The target was a DisA/LigA helix-hairpin-helix motif domain-containing protein from Perciformes, possibly just one domain of it. Its site was a largely helical, hydrophobic patch with polar and charged residues around it.

Target sequence: MFPLGCVSSLCPKRHGGTSSRLLDPLVLALVQHVPGVGRVKALALLERFSSIQQLCNAAPAQLEPIVGQAAAQQIHGFFHKDTAAGT

Starting minibinder, 75 residues: SLDTIIFDRRERTVVVRDENGNEKKLSPKESALTFRIFGIEPIDGDSDPPPIEVQDISADFVSLLLDFVAAEANS

Predicted complex (target, then binder):
């Protein structure tokens, strides 16, 4: 006997709010196109940041623990500086 | 170069403005995808909020974003 309000598939909020932060597959796909970011790094970044805006504004010090020093510099530069400054 | 991405939540449009002031308006599908990517919700009611501007965005990221949303809009 399983009442409607209890068991079937009625707990949609529990898993999306904690482990994956309701990751949008579209955002995950975009982030994976960023140089130096593969799927593992993209998932880790999106777990720490709630939106692409927040990720874009992240300082290298915020990125380093997630993706490492070299990738942090690369990602931060990609979001905030053109590589055209490479003379 | 640095670009600005402008979100009009009432009209549901996205415009990219470059350093020279040239503006590019995204298609409706591309705009919807861009709203979703940035986590910005359009407005349906009687509100008329100011546009949201994401300023000082590298041209490399804007190019990536535009290519990405164009591809997604066509798939």

All structures and effects on binding described here were computed, not measured at the bench.

At the start, the binder's first helix laid Leu33, Ile37 and Phe38 across target Leu26, Leu30, Ile52 and Gln53, while its Arg36 formed a salt bridge with target Asp24. From the second helix, Phe61 met target Cys56, Phe78 and Phe79, and Leu64 and Phe68 covered target Leu30 and His33. Binder Ser58, in a loop, hydrogen-bonded to the target backbone.

The first step changed binder leucine 33 to phenylalanine, aspartate 56 to glycine and isoleucine 57 to leucine; the predicted verdict was beneficial, and this became the working design. Phe33 offered target Leu26 a broader hydrophobic face. In the binder's fourth strand, positions 56 and 57 stopped grazing target Phe79, and Leu57 settled against target Cys56. Better packing may explain the gain, though no edit was isolated.

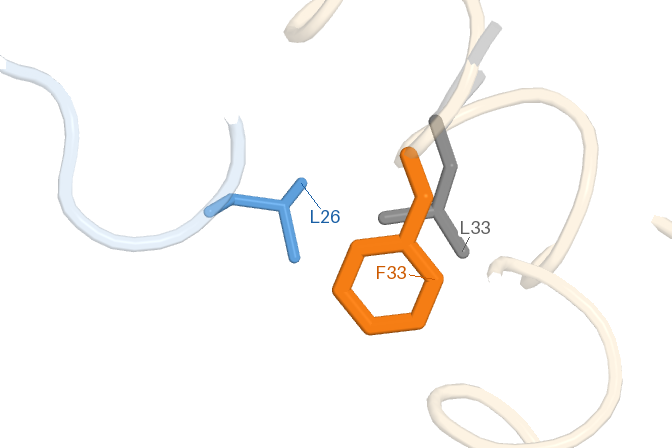
Leucine 33 to phenylalanine beside target Leu26, with the old side chain gray, the new one orange and the target blue. These views use one predicted model apiece and draw its polar contacts as dashes; the description keeps to bonds found in a majority of the models.

The binder was next changed by phenylalanine 61 to tryptophan, leucine 65 to phenylalanine and phenylalanine 68 to leucine. What followed was severe impairment of predicted binding. These second-helix residues had covered the target from Leu26 and Leu30 across to Phe79, and the variant could not be placed reliably. All stayed hydrophobic, so shape probably mattered too.

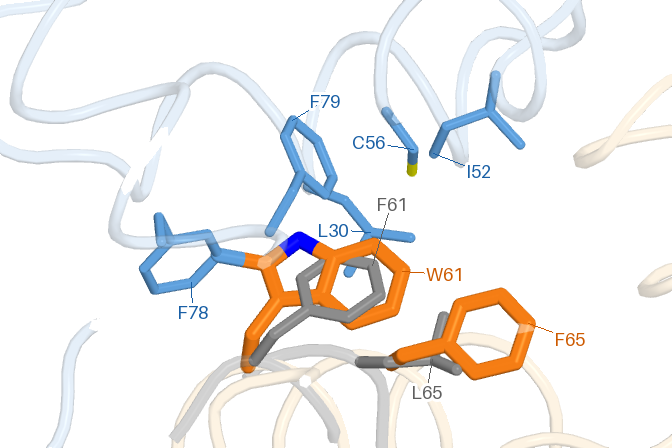
Phenylalanine 61 to tryptophan and leucine 65 to phenylalanine, with target Leu30, Ile52, Cys56, Phe78 and Phe79.

With isoleucine 37 to leucine and glutamine 55 to proline, modelled binding surpassed that of the working design, and both edits were kept. Leu37 retained target Leu26 and Leu30, reached Val27 and made a backbone-to-backbone hydrogen bond with Ile52. Pro55 had no steady contact, but the neighbouring Gly56 backbone now bonded to target His80. Leucine, branching farther from the backbone, suits a helix better than isoleucine, and proline may have steadied the strand.

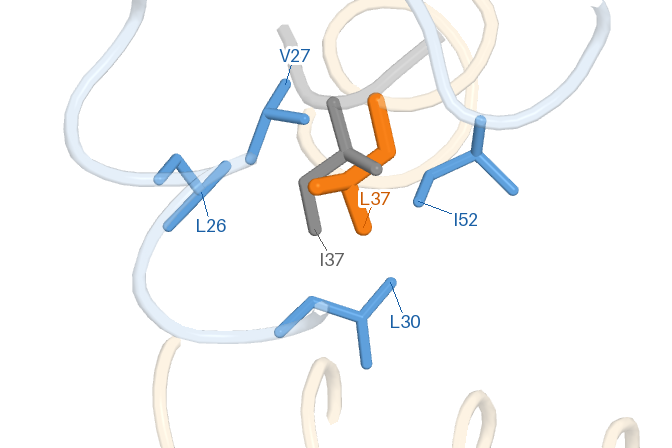
Isoleucine 37 to leucine among target Leu26, Val27, Leu30 and Ile52.

Following leucine 37 to isoleucine, glycine 45 to glutamate and glycine 56 to arginine, the complex was predicted to be less stable. Ile37 gave up target Val27 and the bond to Ile52. Arg56 lost the bond to target His80 and only brushed Thr83 and Thr87, while binder Glu45 stayed off the interface. Either lost bond could have contributed.

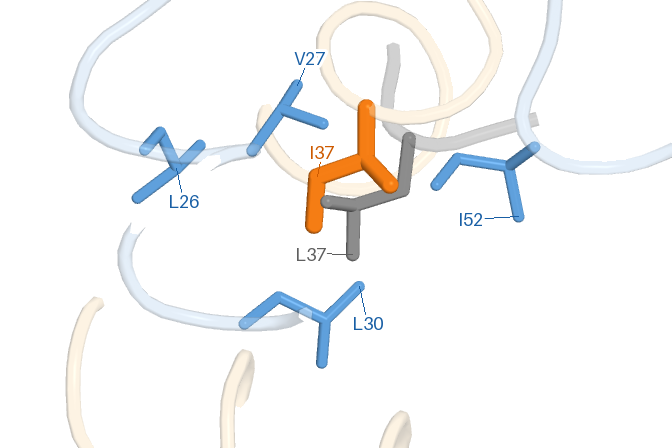
Leucine 37 to isoleucine, with target Leu26, Val27, Leu30 and Ile52.

When arginine 36 to lysine, leucine 57 to tyrosine and phenylalanine 61 to leucine were applied, contact with the target was expected to weaken sharply. No dependable arrangement emerged. Lysine kept the charge that suited target Asp24 but had less reach, tyrosine added bulk near target Cys56, and leucine removed the ring facing target Phe78 and Phe79. Their effects could not be separated.

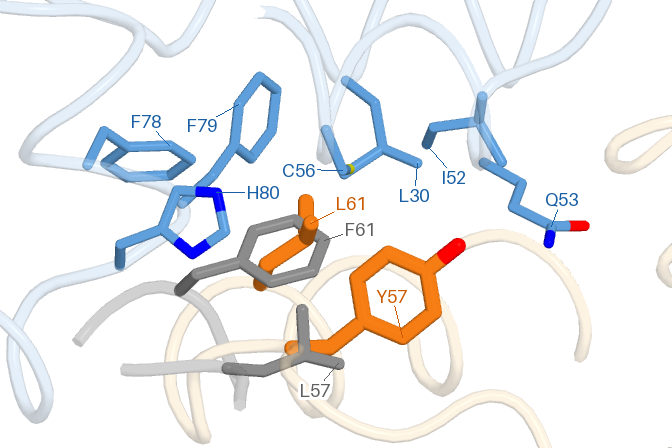
Phenylalanine 61 to leucine and leucine 57 to tyrosine, near target Ile52, Cys56, Phe78 and Phe79.

The next step tested glycine 56 to phenylalanine, serine 58 to isoleucine and phenylalanine 61 to methionine; the computed verdict was strongly detrimental. The binder's position became uncertain. Its Ser58 had hydrogen-bonded to the backbone of target Phe78 and Phe79, which an isoleucine side chain cannot do, and flexible methionine may have been a poor substitute for a flat ring.

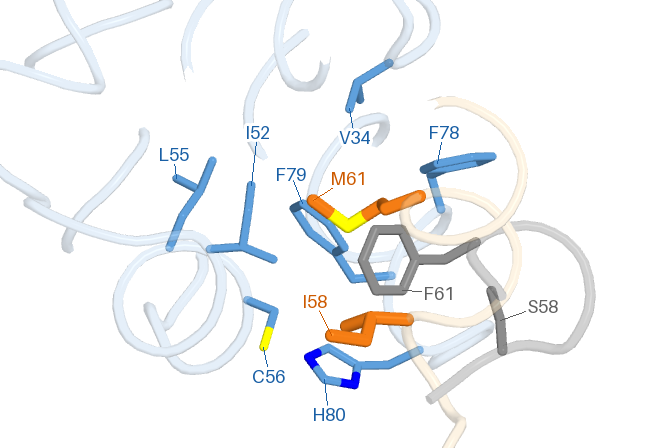
Serine 58 to isoleucine and phenylalanine 61 to methionine, laid onto the earlier pose beside target Ile52, Phe78, Phe79 and His80.

The binder then received arginine 36 to histidine, leucine 37 to isoleucine and serine 58 to glycine. Predicted binding was greatly impaired. His36 held target Asp24 by a hydrogen bond in place of the salt bridge, and Ile37 touched target Ile52 without the backbone bond. Gly58 kept only its main-chain bond to target Phe79. Several polar anchors thus seemed to have weakened together.

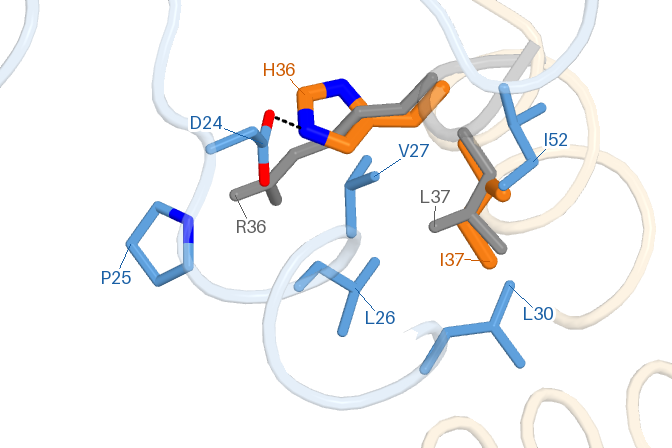
Leucine 37 to isoleucine and arginine 36 to histidine, with target Asp24, Leu26, Val27, Leu30 and Ile52.

With phenylalanine 33 to leucine and glutamate 41 to glutamine, computed binding trailed that of the working design. Leu33 still rested on target Leu26, and binder loop position 41 had no steady contact either way. The contacts did not explain the loss, though leucine's smaller surface was a plausible cause.

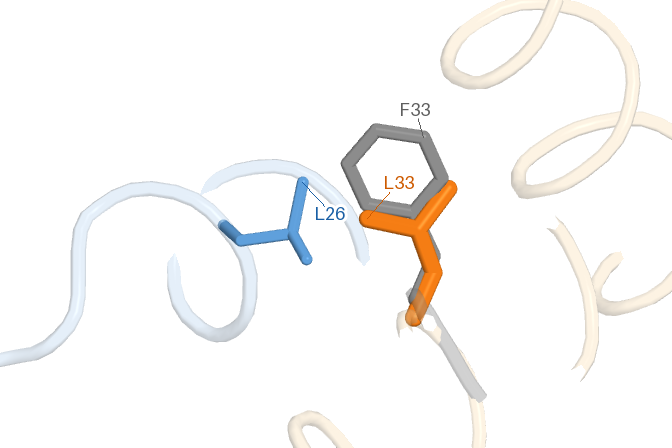
Phenylalanine 33 to leucine beside target Leu26.

Following isoleucine 40 to leucine, valine 54 to threonine and serine 58 to arginine, the modelled complex was far less stable. The first two edits removed only glancing contacts with target Gln53. Arg58 lay along target Phe79, His80 and Lys81 with none of serine's hydrogen bonds, and the backbone bonds from binder Leu37 and Gly56 also vanished. Arginine was probably too long to tuck against the target backbone.

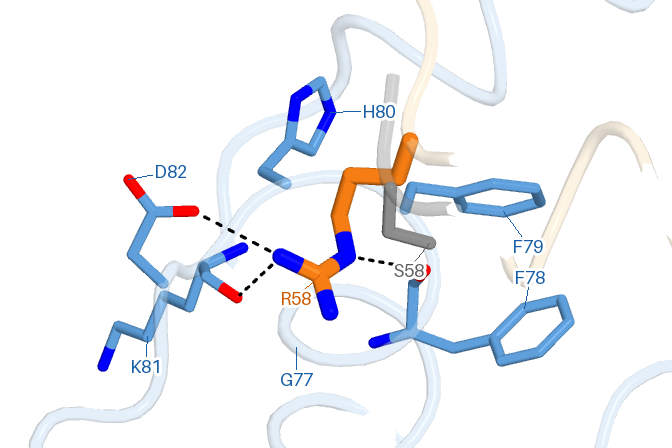
Serine 58 to arginine alongside target Gly77 through Asp82.

When phenylalanine 33 to leucine, leucine 37 to alanine and phenylalanine 61 to asparagine were applied, the association was predicted to weaken greatly. There was no trustworthy complex to inspect. All three edits removed nonpolar surface, which presumably left target Leu26, Leu30, Phe78 and Phe79 poorly covered.

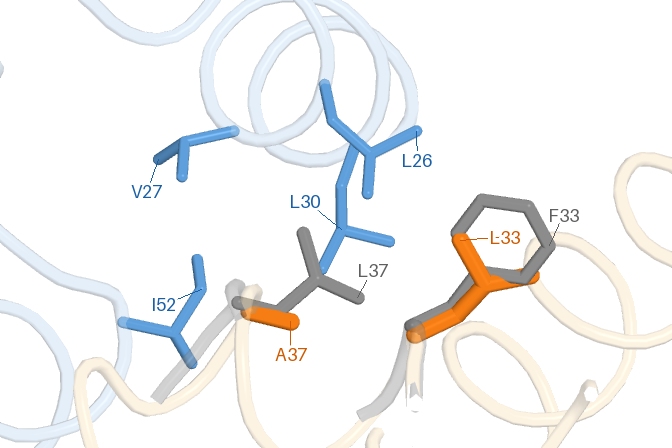
Leucine 37 to alanine and phenylalanine 33 to leucine, laid onto the earlier pose with target Leu26, Val27, Leu30 and Ile52.

For arginine 36 to tryptophan, glycine 39 to threonine and phenylalanine 68 to histidine, the predicted verdict was heavily detrimental. Trp36 touched more of the target but forfeited the Asp24 salt bridge, and Thr39 made only faint contacts. The more polar His68 bonded to the backbone of target Leu26 but stopped packing against Leu26 and His33. Binder Leu37 and Phe61 lost their links to target Ile52, and a new salt bridge from binder Glu41 to target Arg21 evidently did not compensate.

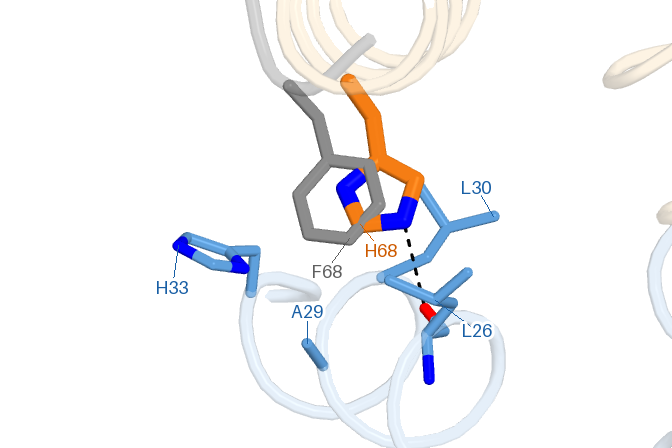
Phenylalanine 68 to histidine, with target Leu26, Ala29, Leu30 and His33.

The binder was then altered by leucine 57 to phenylalanine and phenylalanine 61 to isoleucine. Modelled binding suffered badly. Phe57 still met target Cys56, but Ile61 kept only target Phe79, losing Ile52 and Phe78. Hydrogen bonds to target Ile52, Phe78 and His80 went too, suggesting that the ring at 61 had helped seat the whole binder, although added bulk at 57 could have contributed.

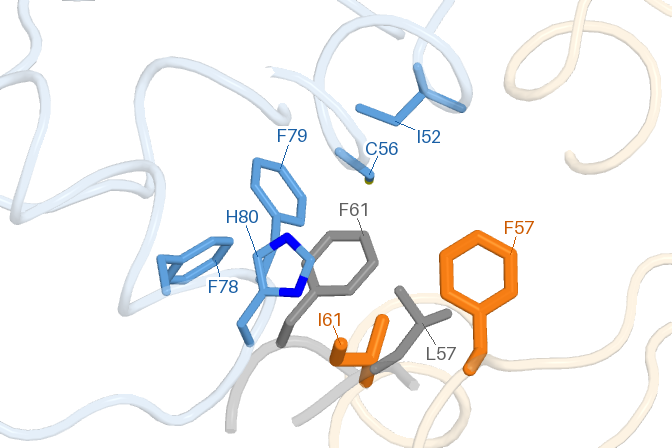
Phenylalanine 61 to isoleucine and leucine 57 to phenylalanine, with target Ile52, Cys56, Phe78, Phe79 and His80.

With arginine 36 to aspartate, isoleucine 40 to tyrosine and phenylalanine 68 to tryptophan, predicted binding fell far behind that of the working design. The variant found no convincing placement. Aspartate would likely repel target Asp24, and tryptophan may have crowded target Ala29 and Leu30. Binder Ile40 had only skimmed target Gln53, so tyrosine's part was unclear.

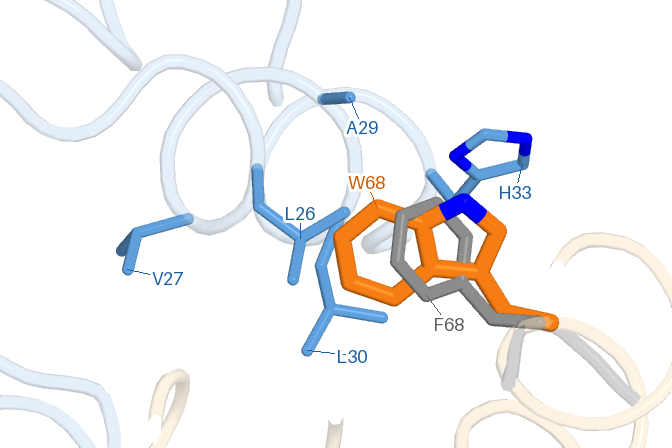
Phenylalanine 68 to tryptophan, laid onto the earlier pose beside target Leu26, Ala29, Leu30 and His33.

Following phenylalanine 33 to leucine, leucine 37 to isoleucine and proline 55 to glutamine, the computed complex was much less stable. These reversions preserved most packing and even added contacts, including a bond from the binder's Ala59 backbone to target Asp82. However, Ile37 lacked the backbone bond to target Ile52, and binder Leu64 left target Leu30. Those losses only partly explained so large a drop.

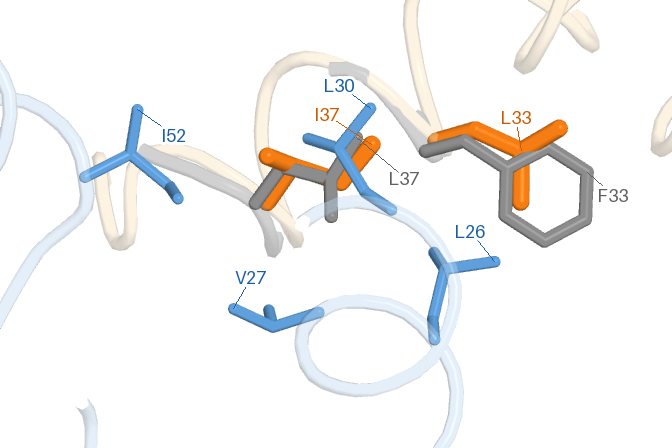
Leucine 37 to isoleucine and phenylalanine 33 to leucine, with target Leu26, Val27, Leu30 and Ile52.

When aspartate 3 to tyrosine, glutamate 41 to glutamine and isoleucine 43 to valine were applied, contact with the target was expected to strengthen, and all three entered the working design. Lying in the first strand and a loop, none steadily touched the target, but the backbone of binder Phe38 gained a hydrogen bond to target Ser51. The effect was presumably indirect. Gln41's presence here also hinted that its earlier pairing with Leu33 had suffered from the leucine.

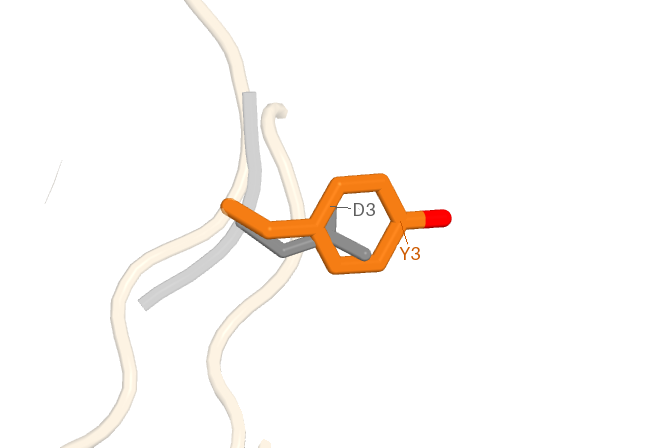
Aspartate 3 to tyrosine, with no target residue close enough to draw.

Next came leucine 37 to isoleucine and alanine 59 to serine; the modelled verdict was detrimental. Ser59 added a hydrogen bond to target Asp82, and binder Asp60 gained a salt bridge with target Lys81. But Ile37 lost target Val27, and binder backbone bonds to target Ser51, Ile52, Phe79 and His80 disappeared, apparently outweighing the gains.

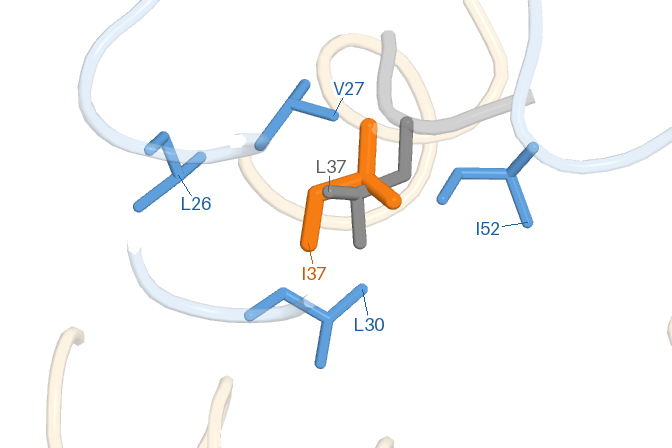
Leucine 37 to isoleucine beside target Leu26, Val27, Leu30 and Ile52.

The binder was changed by leucine 57 to phenylalanine, phenylalanine 61 to tryptophan and leucine 64 to glutamine. Predicted binding dropped steeply, and no reliable complex remained. Leu64 had lain against target Leu30, His33 and Phe78, a mostly nonpolar spot probably ill suited to glutamine, and the two bulkier residues may have overfilled the space near target Cys56.

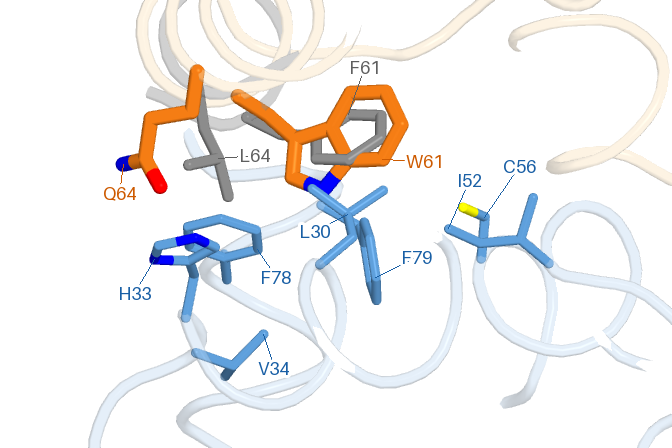
Phenylalanine 61 to tryptophan and leucine 64 to glutamine, with target Leu30, His33, Ile52, Cys56, Phe78 and Phe79.

The best design came from step fifteen and was predicted to bind far better than the starting one. It carried Tyr3, Phe33, Leu37, Gln41, Val43, Pro55, Gly56 and Leu57.

Final sequence: SLYTIIFDRRERTVVVRDENGNEKKLSPKESAFTFRLFGIQPVDGDSDPPPIEVPGLSADFVSLLLDFVAAEANS

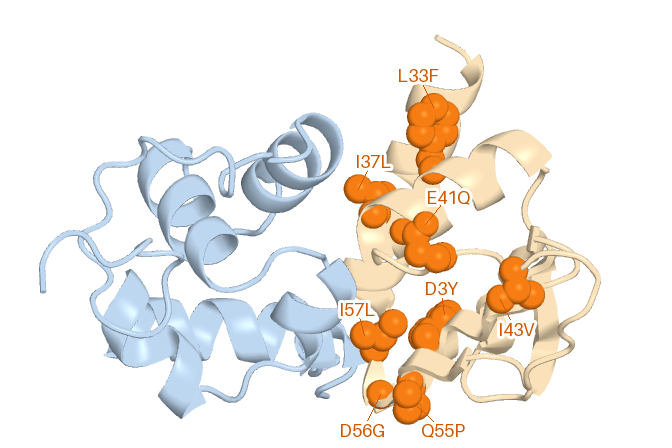
The final complex, with the target pale blue, the binder pale orange and side chains that differ from the start as orange spheres.

The predictions favored closely fitted hydrophobic side chains on two binder helices. On the first, that meant phenylalanine at 33 and leucine at 37 over target Leu26, with the leucine also reaching Val27 and Leu30. On the second, it meant phenylalanine at 61 against target Ile52, Phe78 and Phe79, and leucine at 64 and phenylalanine at 68 over target Leu30 and His33. Around this core they favored arginine at 36 for target Asp24, leucine at 57 for target Cys56, and small residues, glycine at 56 and serine at 58, to hydrogen-bond with target Phe78 through His80.

They disfavored every variant that replaced binder Arg36, Ser58, Phe61 or Phe68, or returned position 37 to isoleucine, although edits always came in groups and individual blame remained an inference. The trade to avoid was gaining peripheral contacts at the cost of core fit and backbone hydrogen bonds.